Side-chain edits in an antibody Fv modelled against a lipoyl-binding protein

The target was a lipoyl-binding domain-containing protein from Chloroflexota, possibly a single domain of it.

Target sequence (residues cited without a prefix): MRVPVEMPRLGYDTEVGKIGNWTAKVGDTVTAGQPIGELETEKATVEFESPAAGTLVEIVHPAGAEVAVGTVIAFVEDGK

Starting Fv (heavy chain H: and light chain L:, each numbered sequentially): VH: EVQLQQSGTVLARPGTSVKMSCKASGYIFTNYDIHWVKQRPGQGLEWIGSILPKVGLTNYKQKFKGKAKLTAVTSASTAYMEVNSLTNEDSAVYYCTRRDPVTGKDYWGQGTLVTVSA VL: DIQMTQTTSSLSASLGDRVTIGCRASQDIRNMLNWYQQKPDGAVRLLIYYADNLASGVPSRFSGSGSGTHFSLTISNLEQEDIGTYFCHQGFEYPLTFGSGTKLEIK

This is the structural model for those sequences.
Amino acid sequence: MRVPVEMPRLGYDTEVGKIGNWTAKVGDTVTAGQPIGELETEKATVEFESPAAGTLVEIVHPAGAEVAVGTVIAFVEDGK
Amino acid sequence: EVQLQQSGTVLARPGTSVKMSCKASGYIFTNYDIHWVKQRPGQGLEWIGSILPKVGLTNYKQKFKGKAKLTAVTSASTAYMEVNSLTNEDSAVYYCTRRDPVTGKDYWGQGTLVTVSA
Amino acid sequence: DIQMTQTTSSLSASLGDRVTIGCRASQDIRNMLNWYQQKPDGAVRLLIYYADNLASGVPSRFSGSGSGTHFSLTISNLEQEDIGTYFCHQGFEYPLTFGSGTKLEIK
């Protein structure tokens, strides 16, 4: 199954997130909870993680993109 | 079949604005970003920016902030780009694109030629 | 901004030849490298995505390789229809950027 990675909500009132970096690449094998990228906030860089073990098969939004919370930003294929 | 149909050639005077269109068909318009690309005559390709049609959220290359304005009308499955304060440097072909590297397909409009002359 | 460099601006080759076009990124872009073909009439199509994946409907004589900062496109058994300009493109971070292009002519 292609498991969506969604832009997380980092704060109570946050509706938009900015992707700062992708630390994994398409084709990488990842574990559940493995950091795969970083979000930029006004105060800090915050890692976000894979929701599943599998292969990172798509990055939908590149680094520097601002997207709404809940937007699918990547897919992990878990083989199930 | 996915198609991006762009509006026709524009002949414009310096200092005016142009608004061009990119009508999408063959897919759910709000599921994919639309990107815009500029190509001056005999030159390479330059990314202008993107729009996420579902929410209207835009991302621009810095030099195009305030120069280009990206909008979308979801009920018409159409993205728009307006370029203001036209100069000779804005004479180019402008492409809209929808990217989908997972399916191995990437769709480009046929381009809109803008010629700015006095 | 990530600069994409194609040092060869034009290339002339014979039918049936094997050619390789290079592309270098100014910083690590992982495998987020696409190759596009622009036909003489201006039509643009995707050839290769994620550095080495063949796009749907593209002949298997096209292939891509590389990662990080160093990438190449190889065209084997050149055909007349391969005339055009080839652009590399990084999809790793905004602003998205293209190489300056390599024009391919058949002599």

All structures and effects on binding were computed, and none was measured.

The first mutant combined H:Leu52 to Ile in CDR-H2 with H:Gly104 to Ile in CDR-H3, and was predicted to bind more tightly than the starting Fv. H:Ile52 lay against the target's His61 and Val67, as leucine had. The glycine had made no stable contact, whereas H:Ile104 reached Glu58. Nearby, H:Pro101 gained a backbone hydrogen bond to Arg2 and nonpolar contacts with Val60 and Phe75. Replacing a flexible glycine with a β-branched residue may have steadied the loop, but the share of each edit could not be separated. Both entered the parent sequence, the best design so far, on which the next mutant was built and against which it was judged.

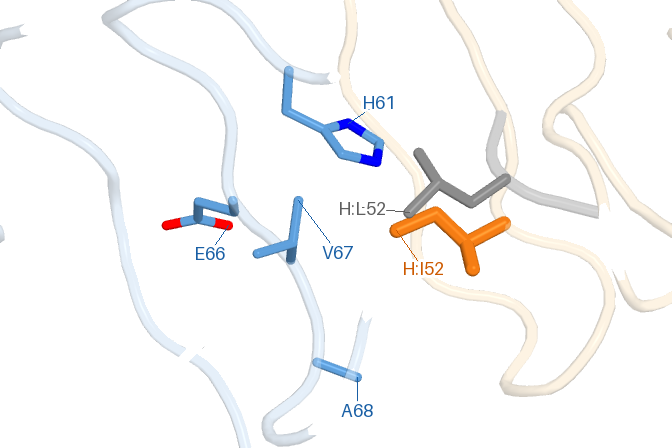
H:Leu52 to Ile beside His61, Glu66, Val67 and Ala68, with the old side chain in gray, the new one in orange and target residues in blue. Dashes in these pictures mark polar contacts in a single prediction; only those that persist from model to model count as bonds in the text.

L:Tyr50 to His, in CDR-L2, was computed to be favorable. Tyrosine had rested against Val26 and Glu58, with hydrogen bonds to Glu58 and the backbone of Ile59. Histidine kept all of this except the Ile59 bond, while H:Pro101 lost touch with Glu58 and L:Met32 with Ile59. These losses did not account for the gain, although a smaller ring able to donate a hydrogen bond may have sat more comfortably beside the carboxylate. The edit was retained.

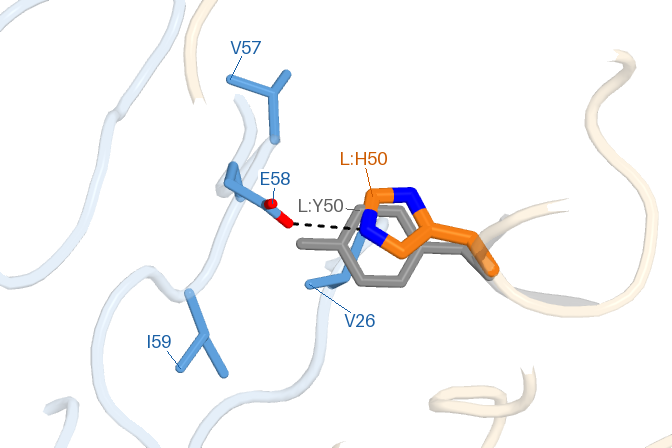
L:Tyr50 to His, shown with Val26, Val57, Glu58 and Ile59.

Changing L:Glu93 to Arg in CDR-L3 was predicted to weaken binding greatly. The glutamate had lain against Ala63, in a target loop. The mutant could not be placed reliably on the target, so it was unclear whether the reversed charge or the longer side chain was responsible. Glutamate stayed.

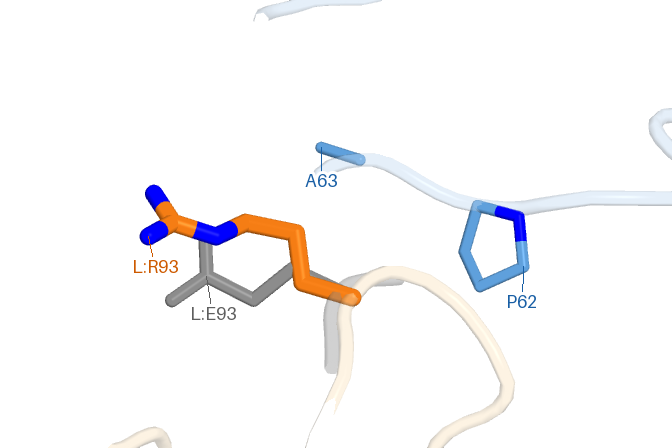
L:Glu93 to Arg, laid onto the earlier design's pose near Pro62 and Ala63.

A mutant pairing L:Met32 to Leu in CDR-L1 with L:Phe92 to Val in CDR-L3 was predicted to bind far more weakly. In the parent sequence, the methionine touched Val26 and the phenylalanine formed a main-chain hydrogen bond with Ala63. No dependable model of the new complex emerged. Leucine is less pliable than methionine, and valine leaves empty much of the space a phenyl ring fills, so either could have disturbed the loops. Neither edit was kept.

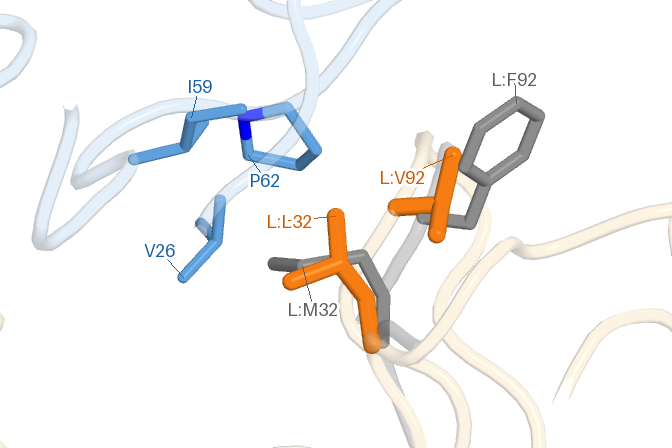
L:Met32 to Leu and L:Phe92 to Val, laid onto the earlier design's pose with Val26, Ile59 and Pro62.

H:Thr58 to His, in CDR-H2, was computed to be strongly unfavorable and was discarded. Threonine had only grazed Glu66, and the mutant's binding mode was uncertain. So slight a contact explained little; the threonine may instead have supported the shape of its own loop.

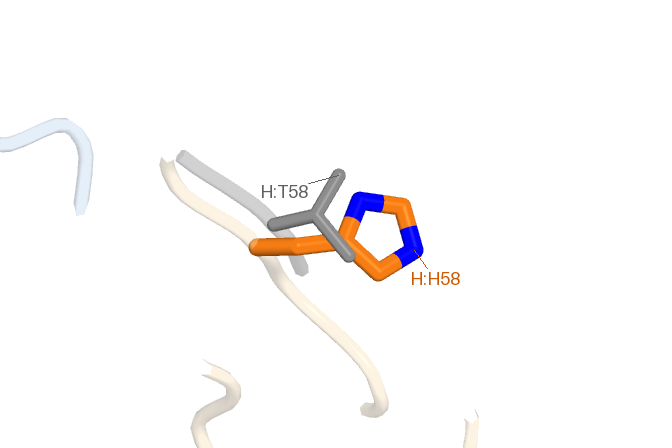
H:Thr58 to His, with no target residue close enough to be drawn.

The conservative edit H:Ile104 to Leu was predicted to weaken binding sharply. Isoleucine had leaned on Glu58, while the leucine mutant gave no trustworthy complex. Because these side chains are isomers, the result suggested that the position of the branch mattered more than hydrophobic bulk. The parent sequence kept isoleucine.

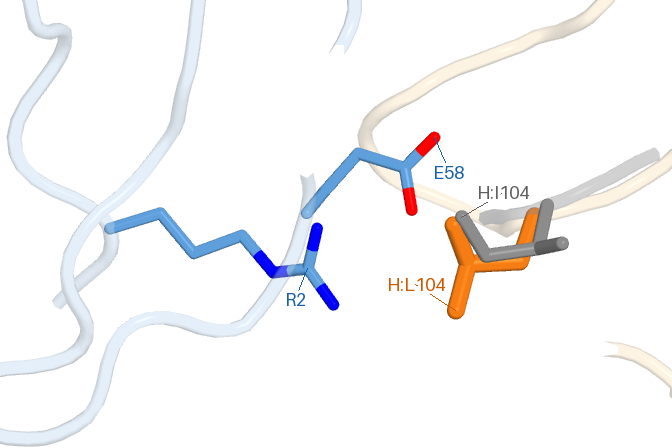
H:Ile104 to Leu, shown with Arg2 and Glu58.

With H:Pro53 to Ala in CDR-H2, the Fv was predicted to bind more tightly. Neither residue made a lasting contact with the target. Elsewhere, H:Leu57 gained a contact with Ala68, and the main-chain bond between L:Phe92 and Ala63 disappeared. The effect was presumably indirect, with removal of the proline ring letting the loop settle differently. Alanine was carried forward.

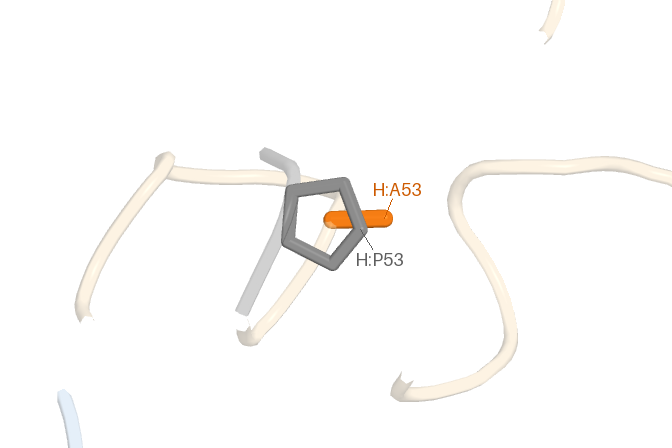
H:Pro53 to Ala, with no target residue within drawing range.

The reversion L:His50 to Tyr was computed to be highly unfavorable. Histidine had touched Val26 and hydrogen-bonded to Glu58. Tyrosine lay against both but bonded to the Ile59 backbone instead. The contact of H:Pro101 with Glu58 and the bond from L:Phe92 to Ala63 returned, while H:Leu57 left Ala68 and L:Met32 left Val26. The larger ring appeared to rearrange the interface at a net cost, and histidine remained.

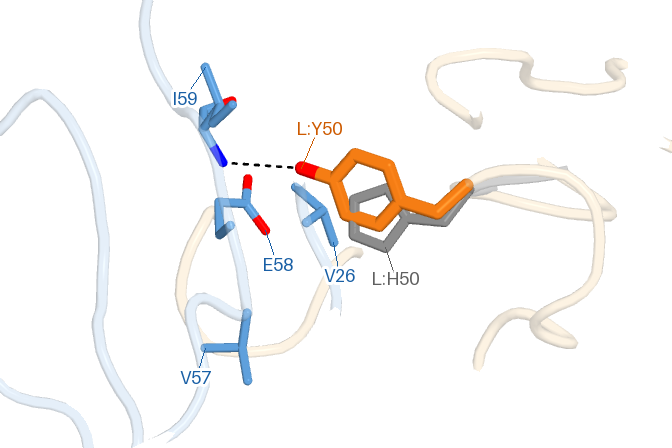
L:His50 to Tyr among Val26, Val57, Glu58 and Ile59.

Shortening H:Leu57 to Val in CDR-H2 was predicted to strengthen binding. Leucine had pressed against Val16, Glu66, Val67 and Ala68, all on target strands, and valine merely brushed the same residues. The contacts alone did not explain the improvement, though the longer side chain may have been crowded there. Valine joined the parent sequence.

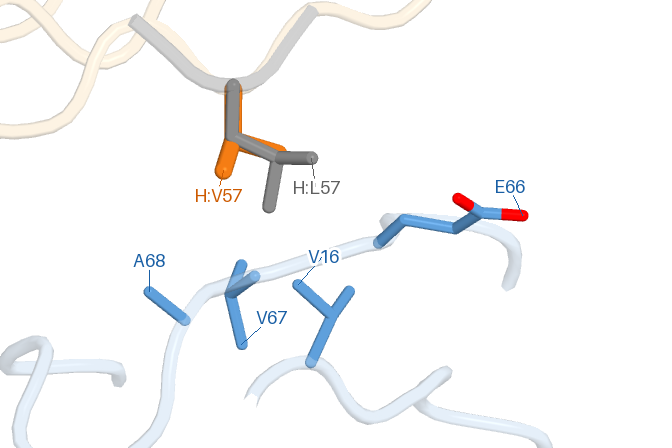
H:Leu57 to Val, facing Val16, Glu66, Val67 and Ala68.

H:Pro101 to Ile, in CDR-H3, was computed to be unfavorable. Isoleucine preserved proline's backbone hydrogen bond to Arg2 and its contacts with Val60 and Phe75, and also reached Glu58. However, H:Val102 lost its own backbone bond to Arg2 and its contact with Phe75, and H:Ile104 parted from Glu58. The rigid proline probably held its neighbors in place, which a larger hydrophobic side chain could not make up for. The edit was dropped.

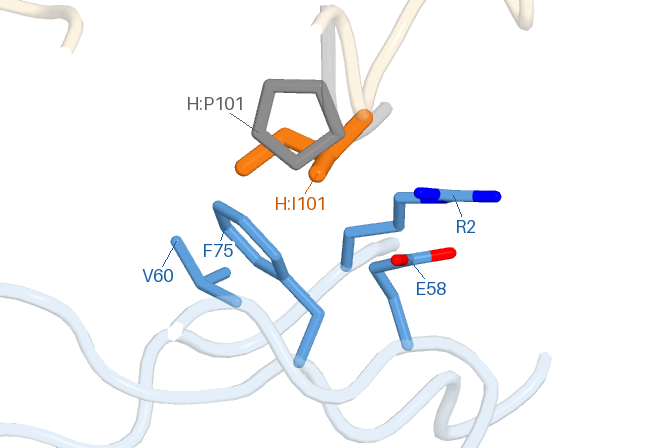
H:Pro101 to Ile, shown with Arg2, Glu58, Val60 and Phe75.

L:Glu93 to Arg, tried again in the updated parent sequence, was predicted to bind much more weakly. This time the complex could be examined. Arginine kept the contact with Ala63 and added a hydrogen bond to the backbone of Gly20, and L:Phe92 regained its bond to Ala63. In exchange, L:Arg30 lost its bond to the Trp22 backbone, H:Ile52 left Thr71 and H:Asn59 left Ala65. Losses in both chains suggested that the Fv had shifted on the target, and the edit was rejected.

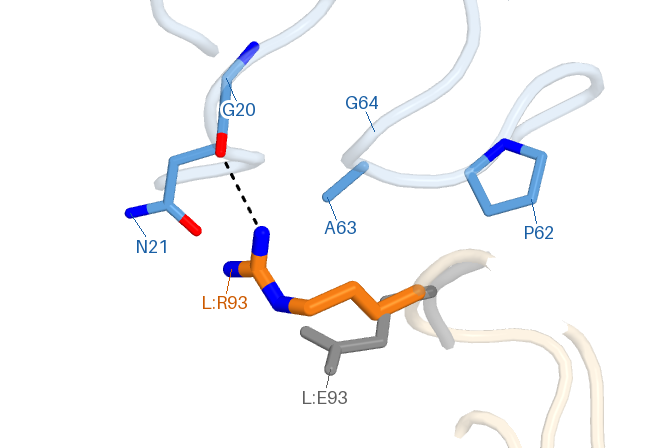
L:Glu93 to Arg, shown with Gly20, Asn21, Pro62, Ala63 and Gly64.

Repeating L:His50 to Tyr, now with H:Val57 present, was predicted to weaken binding, though by a smaller margin than before. Tyrosine again traded the Glu58 hydrogen bond for one to the Ile59 backbone. H:Val57 gained a contact with Glu66 and L:Phe92 bonded to Ala63, but H:Val102 lost Phe75 and L:Met32 again lost Val26. Histidine, which was kept, had thus been preferred in every comparison, perhaps because it could bond to Glu58 without displacing its neighbors.

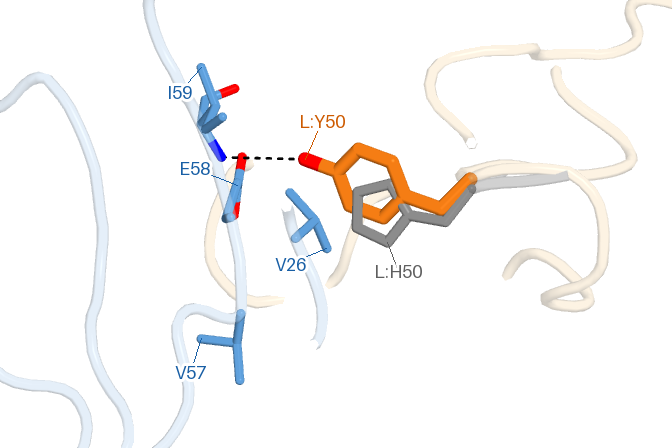
The repeated L:His50 to Tyr edit beside Val26, Val57, Glu58 and Ile59.

L:Asn31 to Phe, in CDR-L1, was computed to be very unfavorable. Asparagine had hydrogen-bonded to the backbone of Val26, whereas phenylalanine scarcely met that residue. A phenyl ring cannot replace an amide as the partner of an exposed peptide group, and it apparently found no nonpolar surface in compensation. Asparagine was retained.

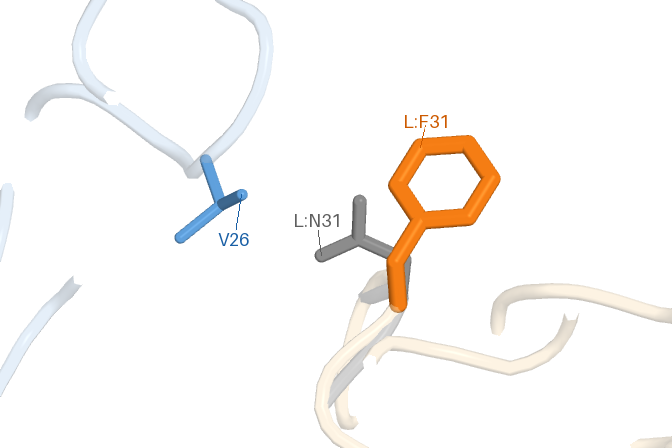
L:Asn31 to Phe next to Val26.

The mutant carrying H:Asn59 to Tyr in CDR-H2 was predicted to bind far more weakly and was set aside. Asparagine had fitted against Ala65 and Glu66 and hydrogen-bonded to the Glu66 backbone. With tyrosine, the placement of the Fv was unresolved. Its hydroxyl can form hydrogen bonds, but probably lay too far out to reproduce this short-range one.

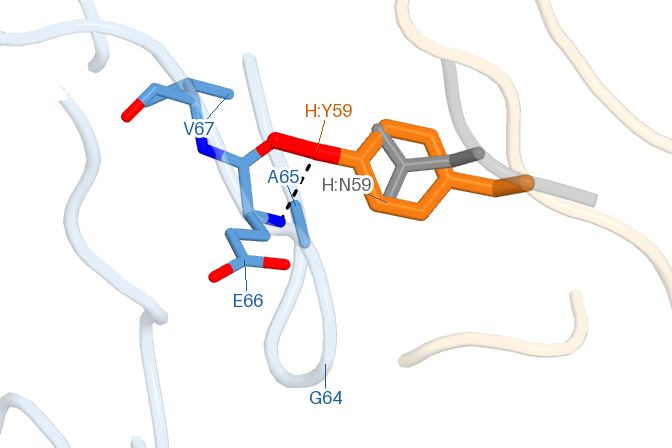
H:Asn59 to Tyr, shown with Gly64, Ala65, Glu66 and Val67.

For L:Glu93 to Pro, the computed effect was strongly unfavorable. Glutamate had contacted Ala63, and the mutant yielded no reliable complex. Proline may have distorted the backbone beside L:Tyr94, which also bonded to Ala63. Since arginine had fared poorly too, loss of the glutamate itself could equally have been the cause. The edit was not adopted.

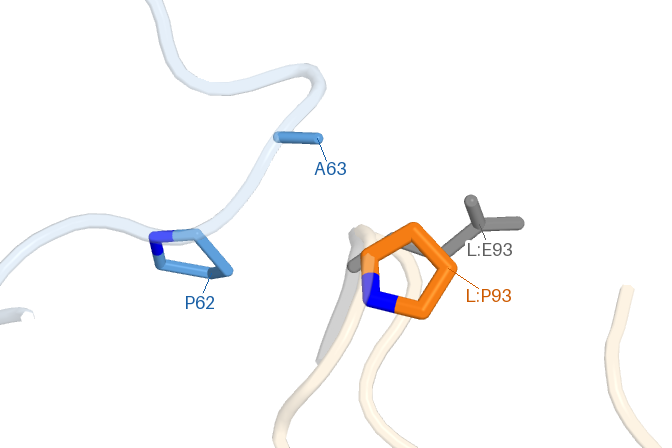
L:Glu93 to Pro near Pro62 and Ala63.

The best design overall therefore carried H:Leu52 to Ile, H:Pro53 to Ala, H:Leu57 to Val, H:Gly104 to Ile and L:Tyr50 to His. It was predicted to bind far more tightly than the starting Fv, with a confidently modelled interface.

Final sequence: VH: EVQLQQSGTVLARPGTSVKMSCKASGYIFTNYDIHWVKQRPGQGLEWIGSIIAKVGVTNYKQKFKGKAKLTAVTSASTAYMEVNSLTNEDSAVYYCTRRDPVTIKDYWGQGTLVTVSA VL: DIQMTQTTSSLSASLGDRVTIGCRASQDIRNMLNWYQQKPDGAVRLLIYHADNLASGVPSRFSGSGSGTHFSLTISNLEQEDIGTYFCHQGFEYPLTFGSGTKLEIK

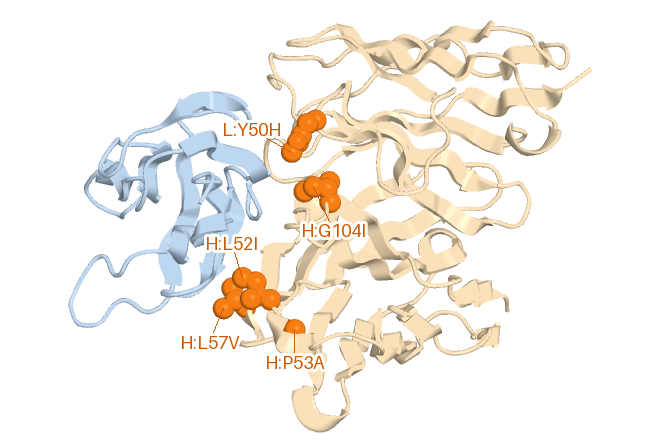
The whole final complex, with the target in pale blue, the Fv in pale orange and side chains that differ from the start as orange spheres.

Taken together, the predictions favored compact nonpolar side chains on the target's strands and short polar ones at its exposed backbone. H:Ile52 covered His61, Val67 and Thr71, with a small H:Ala53 and H:Val57 in the same loop. H:Pro101 and H:Val102 held Arg2 and Phe75. Glu58 was met by a hydrogen bond from L:His50, a salt bridge from H:Arg99 and the β-branched H:Ile104. The amides of L:Asn31 and H:Asn59 suited the backbones of Val26 and Glu66, and L:Glu93 was preferred beside Ala63. H:Asp33 at His61, L:Arg30 at the Trp22 and Ala24 backbones, and L:Tyr94 along Pro62 to Ala65 also carried the modelled interface, although they were never varied.

The predictions disfavored aromatic rings in place of the two asparagines, tyrosine at L:50, arginine or proline at L:93, histidine at H:58, isoleucine at H:101, leucine at H:104 and the paired edits at L:32 and L:92. Added contacts were a poor guide when they came at the expense of existing ones, and the designs predicted to bind best were those in which size, branching and loop shape appeared to suit the surface.